# A nanobody against a BrnT family toxin, residue by residue

The surface that this nanobody covers on its target, a bacterial BrnT family toxin, combines a largely hydrophobic patch of β-strands with flanking helices and arginine-bearing loops.

Target sequence: MLCKHRFLFCCGSNTLTSDINGIIIIPMFDFDEQKSLLNLAKHGIDFIDARQLWNDPAILEIPARTTDEPRYLLIGKIAGKHWSCVVTYRDDRIRIISVRRSRKEEVALYES

Starting nanobody: EVQLVESGGGLVQPGGSLTLSCAASGFTFSYSDMAWYRQAPGKKRELVAGIGFLGSTNYADSVKGRFTISRDNAKNSVYLQMNSLRAEDTAVYYCAADDAYRDSSGDDPDYWGQGTLVTVSS

Computed backbone of the complex, before any changes:
């Protein structure tokens, strides 16, 4: 995957100040819009805003043991708060599955 | 298939000790937070002890100093050492897990075991 951990640097810098814009949405991310709305209701963040995690240069990626599609837990910061995001990688896209506030020891792992 | 299998419950006298074990399979144990809950008849299920995947622990006030939670990631197992048991500790004890990779909300654990009965009686 191109730009998987340094997404904004690889996808151009001319719209970096508008990372809440569609630049990050279309070329690099994929997600189910219904799931994004459910995630907002459950956890207080939608998948559009969750893309800001990839602006964190210290983002931590932990692979899961799976038997089918590999999943990854990404732990990072958005505006001083820690979030944990579950993704898969399909083709050249990051598919966001869920995002929630980081658990206590996920924060500890990230800060270690 | 996710499984949490408790063992070690039984009948014990007040002041006695028991060790509960929980064997886990079907999820990424090493990045999961684990806990023991208990439920006495007619009462709400309550948290007894929790252990994070880095080893930090927390306990209900009613069991602090008497119970010790521990984990062994090589064996995918979590344990509850229960000392100085009292009649009010009588309950079904449940192993529970929070799967880091599952979308869950609130404070409810993602997975539960079947429970093991602990009876503290004279």
């Amino acid at each position: 995957m191109l730009c998987k951990h340094r997404f904004l640097f690889c996808c151009g810098s001319n719209t970096l100040t508008s990372d809440i814009n569609g630049i990050i949405i279309i070329p690099m991310f994929d997600f189910d819009e219904q799931k994004s709305l459910l995630n907002l209701a459950k956890h207080g963040i939608d998948f559009i805003d969750a893309r800001q995690l990839w602006n964190d240069p210290a983002i931590l990626e932990i692979p899961a043991r799976t038997t089918d599609e590999p999943r990854y837990l990404l732990i990072g910061k958005i505006a001083g708060k820690h979030w944990s995001c579950v993704v898969t990688y399909r083709d050249d896209r990051i598919r966001i599955i869920s995002v929630r506030r980081s658990r206590k020891e996920e924060v500890a792992l990230y800060e270690s | 298939e996710v499984q949490l299998v408790e063992s070690g419950g039984g009948l014990v006298q007040p002041g006695g000790s028991l060790t509960l074990s929980c064997a886990a399979s079907g999820f990424t144990f090493s990045y999961s937070d684990m806990a023991w809950y208990r439920q006495a008849p007619g009462k709400k299920r309550e948290l007894v002890a929790g252990i994070g995947f880095l080893g930090s622990t927390n306990y209900a006030d009613s069991v602090k100093g008497r119970f010790t939670i521990s984990r062994d990631n090589a064996k995918n197992s979590v344990y509850l050492q229960m000392n100085s048991l009292r009649a009010e500790d009588t309950a079904v004890y449940y192993c529970a897990a929070d799967d880091a990779y599952r979308d869950s909300s609130g404070d409810d654990p993602d997975y539960w075991g079947q429970g093991t009965l602990v009876t503290v009686s004279s």

Numbering runs sequentially along each chain, not by an antibody scheme. The binder's CDR1 lies by target Ile62 and Arg65, and CDR2 meets the helix carrying Glu105 and Leu109. CDR3 crosses from target Arg103 over the strands to Lys42 and His43. All structures and outcomes here are computed, so read every effect on binding as a prediction. Each mutant is built on the best design so far, the incumbent, and compared with it.

## 1. Phe27Leu

Phe27Leu, in CDR1, ranks lower than the starting design. The phenylalanine only grazes target Arg65, yet with leucine the nanobody cannot be placed confidently on the toxin. So slight a contact does not explain the result, though the ring may support the shape of CDR1 from within.

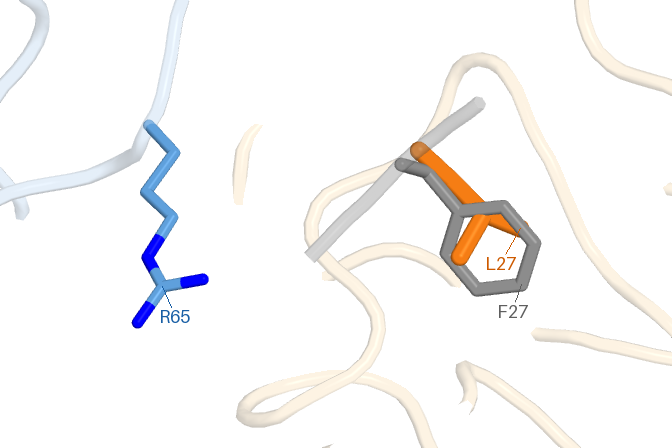
Phe27Leu near target Arg65, with the old side chain in gray, the new one in orange and the target residue in blue. Throughout, dashed lines are the polar contacts of just the one model drawn; a bond that most other predictions lack is treated as absent in the text.

## 2. Ser56Tyr

The predicted effect of Ser56Tyr, in CDR2, is negative. Serine hydrogen-bonds to target Glu105 through both its backbone and its hydroxyl. The mutant gives no reliable complex to inspect, but a large, rigid ring may be hard to accommodate this close to the helix.

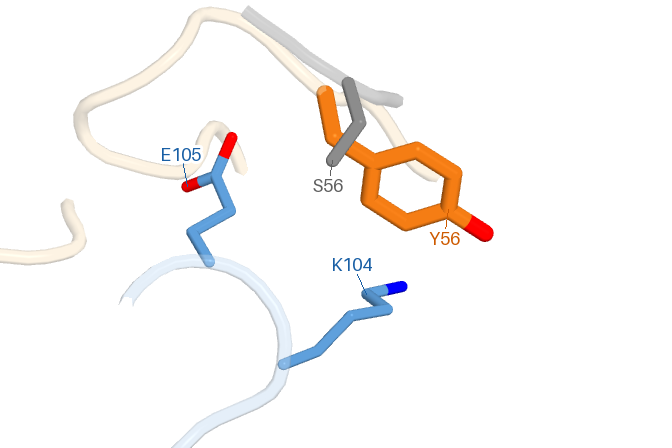
Ser56Tyr beside target Lys104 and Glu105.

## 3. Gly55Ala

With Gly55Ala, the nanobody is expected to be a weaker binder. This CDR2 glycine makes a backbone hydrogen bond to target Glu105, and adding a methyl group leaves the binding mode uncertain. Glycine allows backbone angles that are costly for other residues, and the turn may depend on that freedom.

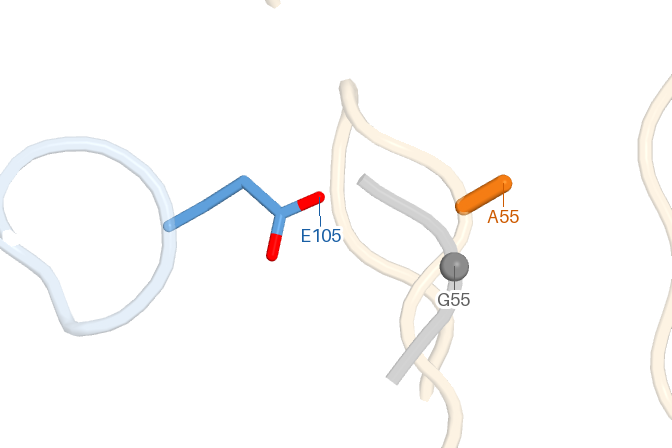
Gly55Ala next to target Glu105.

## 4. Ala100Glu

In CDR3, Ala100Glu ranks lower. The alanine uses its backbone to hydrogen-bond to target Arg100, whereas the mutant has no dependable placement. A carboxylate might seem suited to a surface bearing arginines, but a residue held close by its main chain may have little room for a longer, charged side chain.

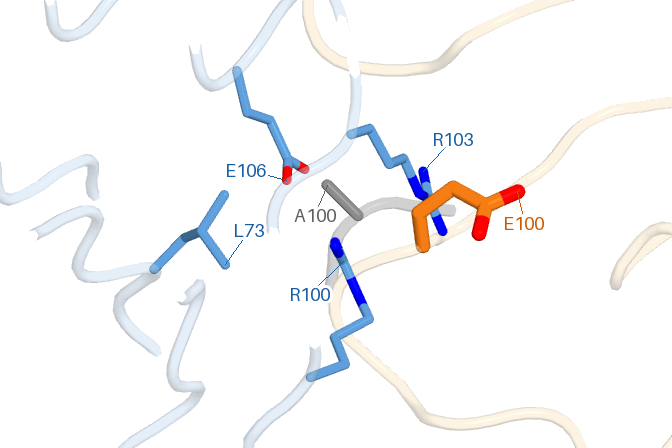
Ala100Glu laid onto the incumbent's pose, with target Leu73, Arg100, Arg103 and Glu106.

## 5. Tyr31Trp

Tyr31Trp has a negative predicted effect. The CDR1 tyrosine rests against target Ile62, covering a hydrophobic side chain on one of the strands. Tryptophan is also aromatic, but its complex is too uncertain to interpret. The broader indole may be the wrong shape for this spot.

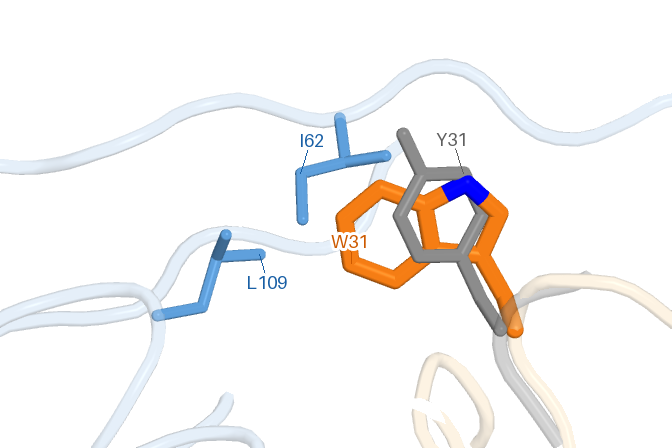
Tyr31Trp superposed on the incumbent's pose, near target Ile62 and Leu109.

## 6. Tyr101Trp

The Tyr101Trp mutant ranks far lower, and the starting design remains the incumbent. This CDR3 tyrosine nestles among target Pro63, Ala64, Tyr72 and Leu73. Its hydroxyl hydrogen-bonds to the backbone of target Ile62 and Pro63, and its own backbone bonds to Arg71. No convincing arrangement emerges with tryptophan, which suggests a pocket that takes a single ring but not a fused pair.

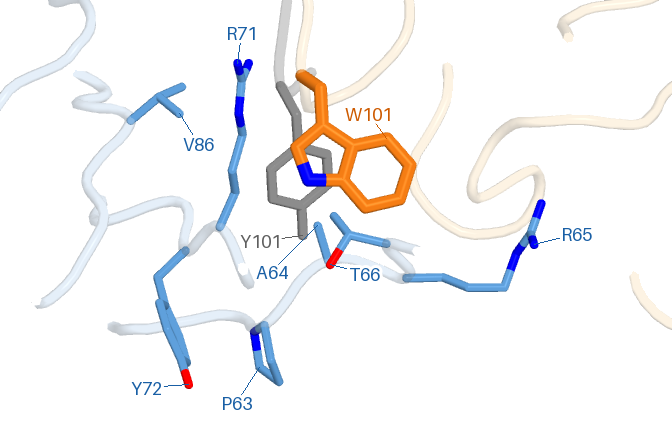
Tyr101Trp laid onto the incumbent's pose, among target residues including Pro63, Ala64, Arg71, Tyr72 and Val86.

## 7. Asp98Tyr

Asp98Tyr, in CDR3, ranks higher and becomes the incumbent. Aspartate and tyrosine both make a backbone hydrogen bond to target Arg103, and no new contact appears, so the contacts do not account for the gain. The aspartate forms no salt bridge with that arginine, which may be why its charge is dispensable.

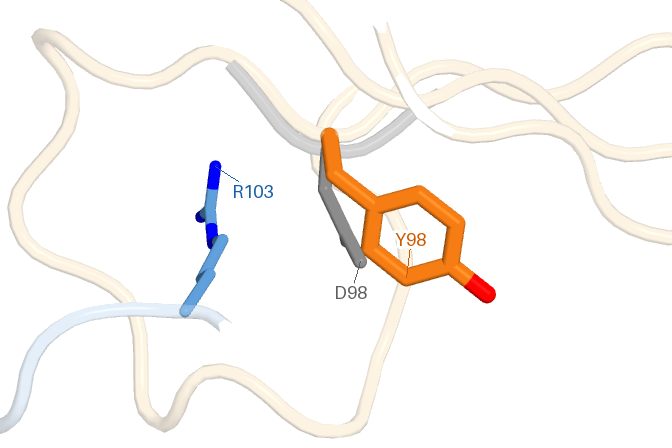
Asp98Tyr alongside target Arg103.

## 8. Arg102Ser

Adding Arg102Ser gives what is expected to be a stronger binder, and the mutation is carried forward. The CDR3 arginine merely brushes target Arg100. Serine makes a backbone hydrogen bond to target Ser98, while binder Asp103 loses its packing against that same residue. Plausibly, it helps to remove a long, positive side chain that does little on a surface already rich in arginine.

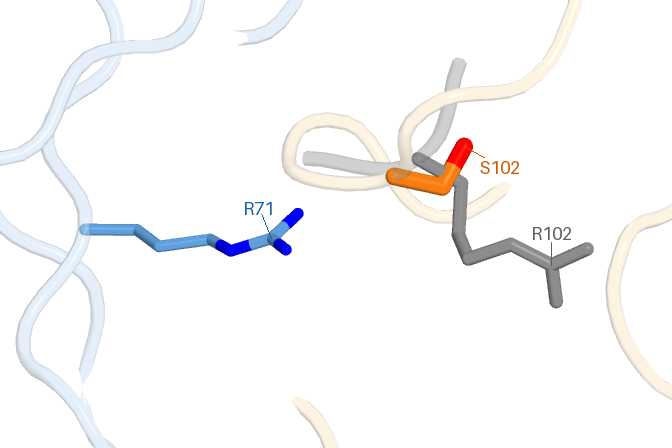
Arg102Ser near target Arg71.

## 9. Tyr31Leu

Back in CDR1, Tyr31Leu ranks lower than the incumbent. Leucine still leans on target Ile62, so simply keeping that contact is not enough. Taken with the tryptophan mutant, this suggests that the size and flat face of tyrosine suit the site, although the contacts alone show no reason.

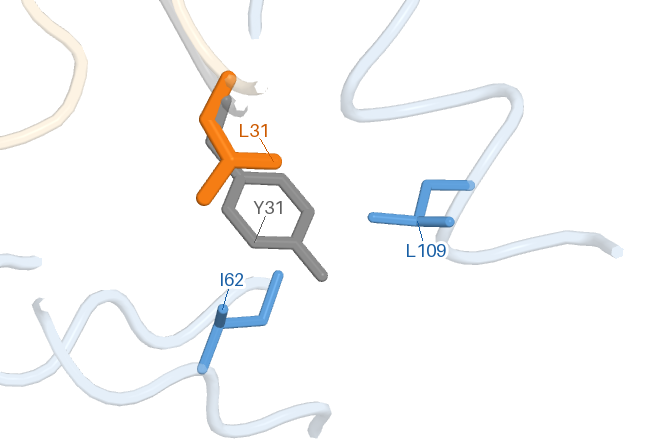
Tyr31Leu with target Ile62 and Leu109.

## 10. Leu54Tyr

The predicted effect of Leu54Tyr is about neutral, and the incumbent keeps its leucine. Both residues lie against target Glu105 and hydrogen-bond to it through the CDR2 backbone. Tyrosine also covers Ala108, Leu109 and Ser112 at the target's C-terminal end, with a hydrogen bond to Ser112.

Elsewhere, binder Asp33 comes against target Glu105 and binder Ser104 bonds to target Arg103, but binder Ser56 and Tyr101 lose their backbone bonds to target Glu105 and Arg71, respectively. The gains and losses may cancel.

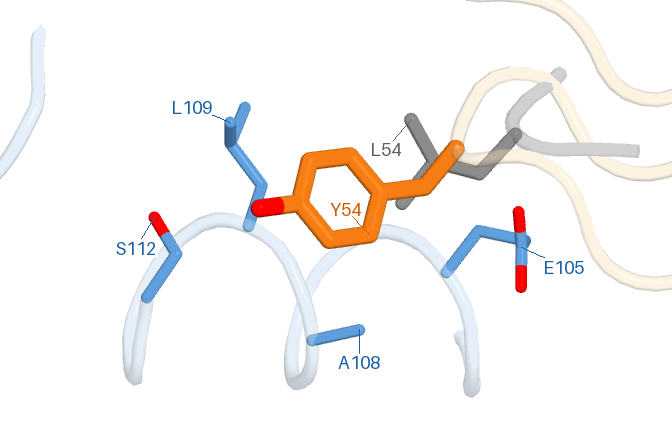
Leu54Tyr along target Glu105, Ala108, Leu109 and Ser112.

## 11. Phe53Leu

Phe53Leu is expected to be a far weaker binder. The CDR2 phenylalanine spreads across target Glu105, Glu106 and Leu109. Leucine retains the packing and backbone hydrogen bond at Glu105 but loses the other two residues. The ring's reach over a full helical turn seems to matter more than hydrophobicity alone.

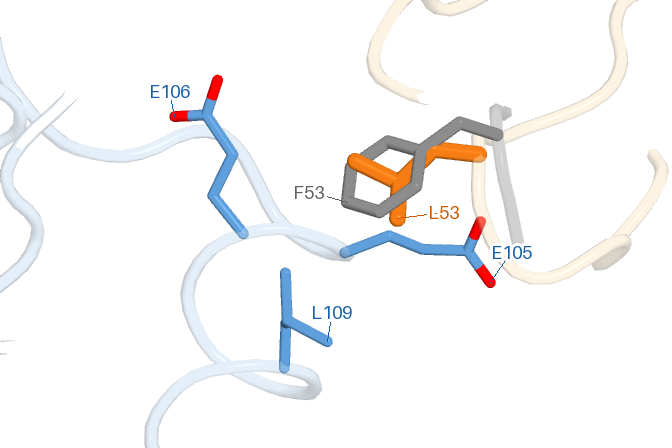
Phe53Leu facing target Glu105, Glu106 and Leu109.

## 12. Ser56Met

Ser56Met ranks about level with the incumbent and is not kept. Methionine preserves the backbone hydrogen bond to target Glu105 and exchanges the hydroxyl's bond for packing against Lys104 and Glu105. These charged residues have aliphatic stems, and a flexible, unbranched side chain lying along them may make up for the missing polar contact.

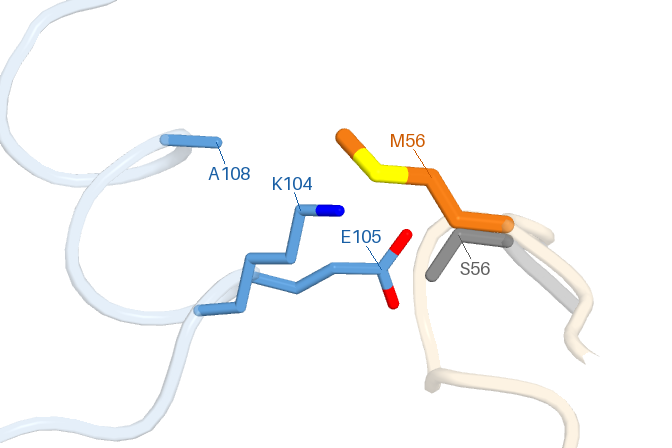
Ser56Met beside target Lys104, Glu105 and Ala108.

## 13. Phe53Asn

For Phe53Asn, the predicted effect is strongly negative. The ring that covers target Glu105, Glu106 and Leu109 gives way to a small polar amide, and the complex can no longer be modeled with confidence. Like the leucine mutant, this points to a need for a broad nonpolar face against the helix.

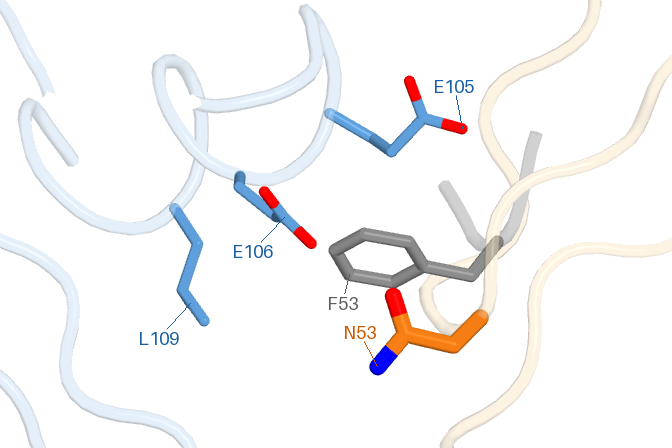
Phe53Asn with target Glu105, Glu106 and Leu109.

## 14. Tyr101Phe

Tyr101Phe has a positive predicted effect and joins Asp98Tyr+Arg102Ser in the incumbent. Removing the hydroxyl ends the hydrogen bonds to the backbone of target Ile62 and Pro63. The packing on Pro63 and the backbone bond to Arg71 also go. The ring stays against target Ala64, Arg71, Tyr72 and Leu73 and now reaches Ile62 and Val86.

Nearby, binder Asp103 recovers the salt bridge to target Lys42 seen in the starting design and adds a backbone hydrogen bond to His43. A likely reading is that the plain ring settles better into the hydrophobic pocket, outweighing the lost bonds.

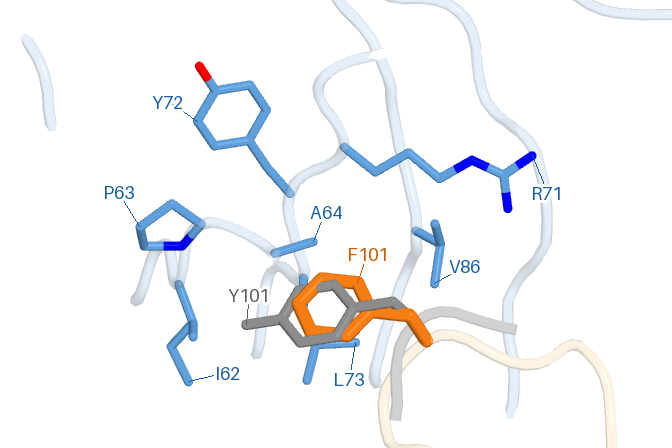
Tyr101Phe among target Ile62, Pro63, Ala64, Arg71, Tyr72, Leu73 and Val86.

## 15. Asp99Asn

Asp99Asn, in CDR3, ranks far lower. Aspartate makes a backbone hydrogen bond to target Arg103, which asparagine hardly reaches. Binder Tyr98 loses its own bond to that arginine, and Phe101 leaves target Val86 while gaining a backbone bond to Arg71. Since the two side chains are nearly the same size, the charge may be what holds the loop in position or attracts it to this basic surface.

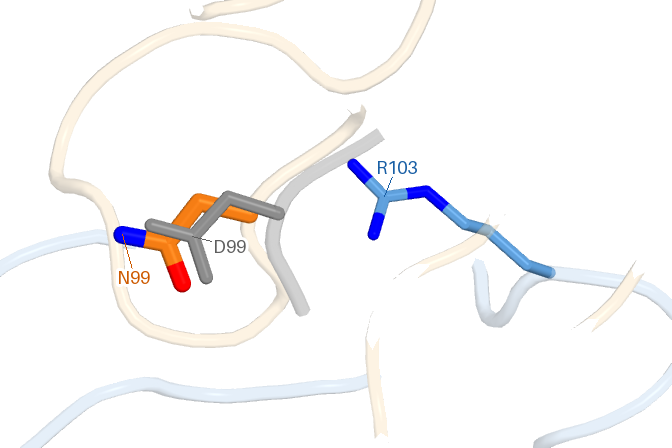
Asp99Asn next to target Arg103.

## 16. Phe53Asn

Made on the incumbent that now carries Phe101, Phe53Asn is again expected to be a far weaker binder. This time the complex can be inspected, and asparagine only skims target Glu105, Glu106 and Leu109. It lacks both the packing of phenylalanine and its backbone hydrogen bond to Glu105. The change in CDR3 apparently cannot compensate for losing the CDR2 ring.

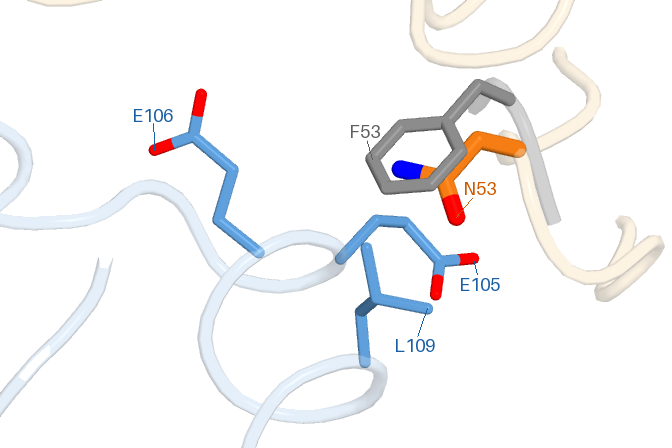
Phe53Asn opposite target Glu105, Glu106 and Leu109.

## 17. Ser56Ile

The Ser56Ile mutant ranks lower. Isoleucine keeps the backbone bond to target Glu105 and replaces the hydroxyl's bond with packing, much as methionine does. However, binder Leu54 loses target Ala108, Phe101 loses Val86, and Asp103 loses its salt bridge to Lys42. New contacts from binder Thr28 to target Ala64 and from the Phe101 backbone to Arg71 do not appear to compensate. Branching close to the backbone may shift how the whole nanobody sits.

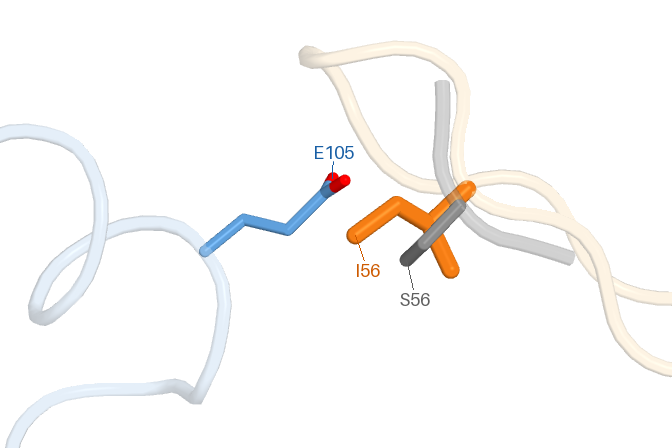
Ser56Ile beside target Glu105.

## 18. Ser102Asp

The predicted effect of Ser102Asp is negative, so serine stays. In the current incumbent, this serine only lightly touches target Arg100 and Arg103, and aspartate makes similarly marginal contact with Arg71, Val86 and Ser98.

Binder Asp103 gains a salt bridge to target Lys35 and packing on Ile97, while Phe101 trades its packing on target Arg71 for a backbone bond. Binder Asp99 loses its bond to target Arg103, and Leu54 loses Ala108. Since serine also outranks arginine, this position may prefer a small, neutral residue to either charge.

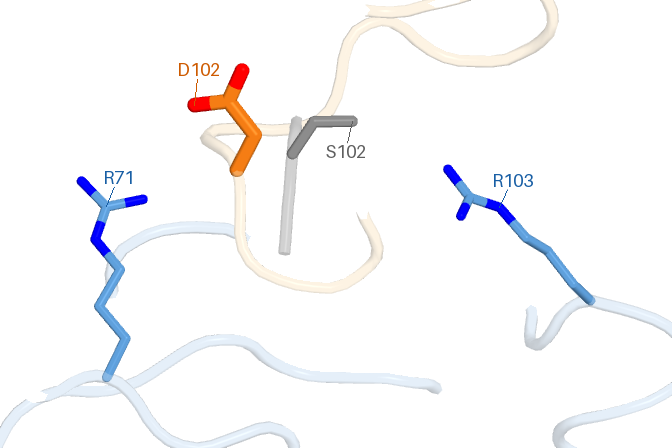
Ser102Asp with target Arg71 and Arg103.

## The resulting design and what the target wants

The best design is Asp98Tyr+Arg102Ser+Tyr101Phe, with all its mutations in CDR3. It ranks far higher than the start, and its predicted interface is moderately confident.

Final nanobody: EVQLVESGGGLVQPGGSLTLSCAASGFTFSYSDMAWYRQAPGKKRELVAGIGFLGSTNYADSVKGRFTISRDNAKNSVYLQMNSLRAEDTAVYYCAAYDAFSDSSGDDPDYWGQGTLVTVSS

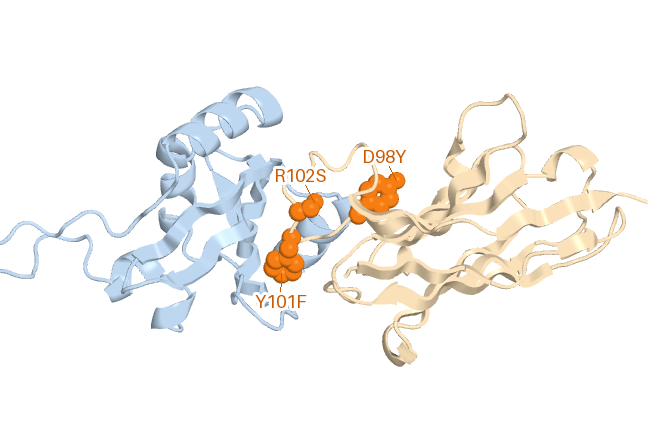
The whole final complex, with the target in pale blue, the binder in pale orange and the side chains that differ from the start as orange spheres.

The predictions favor two aromatic anchors on the binder: Phe53 across the target helix at Glu105, Glu106 and Leu109, and Phe101 in the pocket lined by Ile62, Leu73 and Val86. Leucine or asparagine at 53 and tryptophan at 101 carry large predicted costs. Against target Ile62, binder Tyr31 is preferred to both leucine and tryptophan.

Around these anchors, much of the modeled recognition runs through the binder's backbone, from CDR2 to target Glu105 and from CDR3 to target Arg100 and Arg103. Here the predictions favor keeping binder Gly55, Ala100 and especially Asp99, with tyrosine over aspartate at 98 and serine over arginine or aspartate at 102. Binder Asp103 engages target Lys42 and His43, though no mutant tests it.

There is some latitude at binder position 54, which tolerates tyrosine, and at 56, which tolerates methionine but fares worse with isoleucine or tyrosine. Avoid adding acids merely because the target is basic, or bulk merely to gain contacts. On this surface, the predictions favor rings that fit their sites and side chains that let the loops lie close to the target.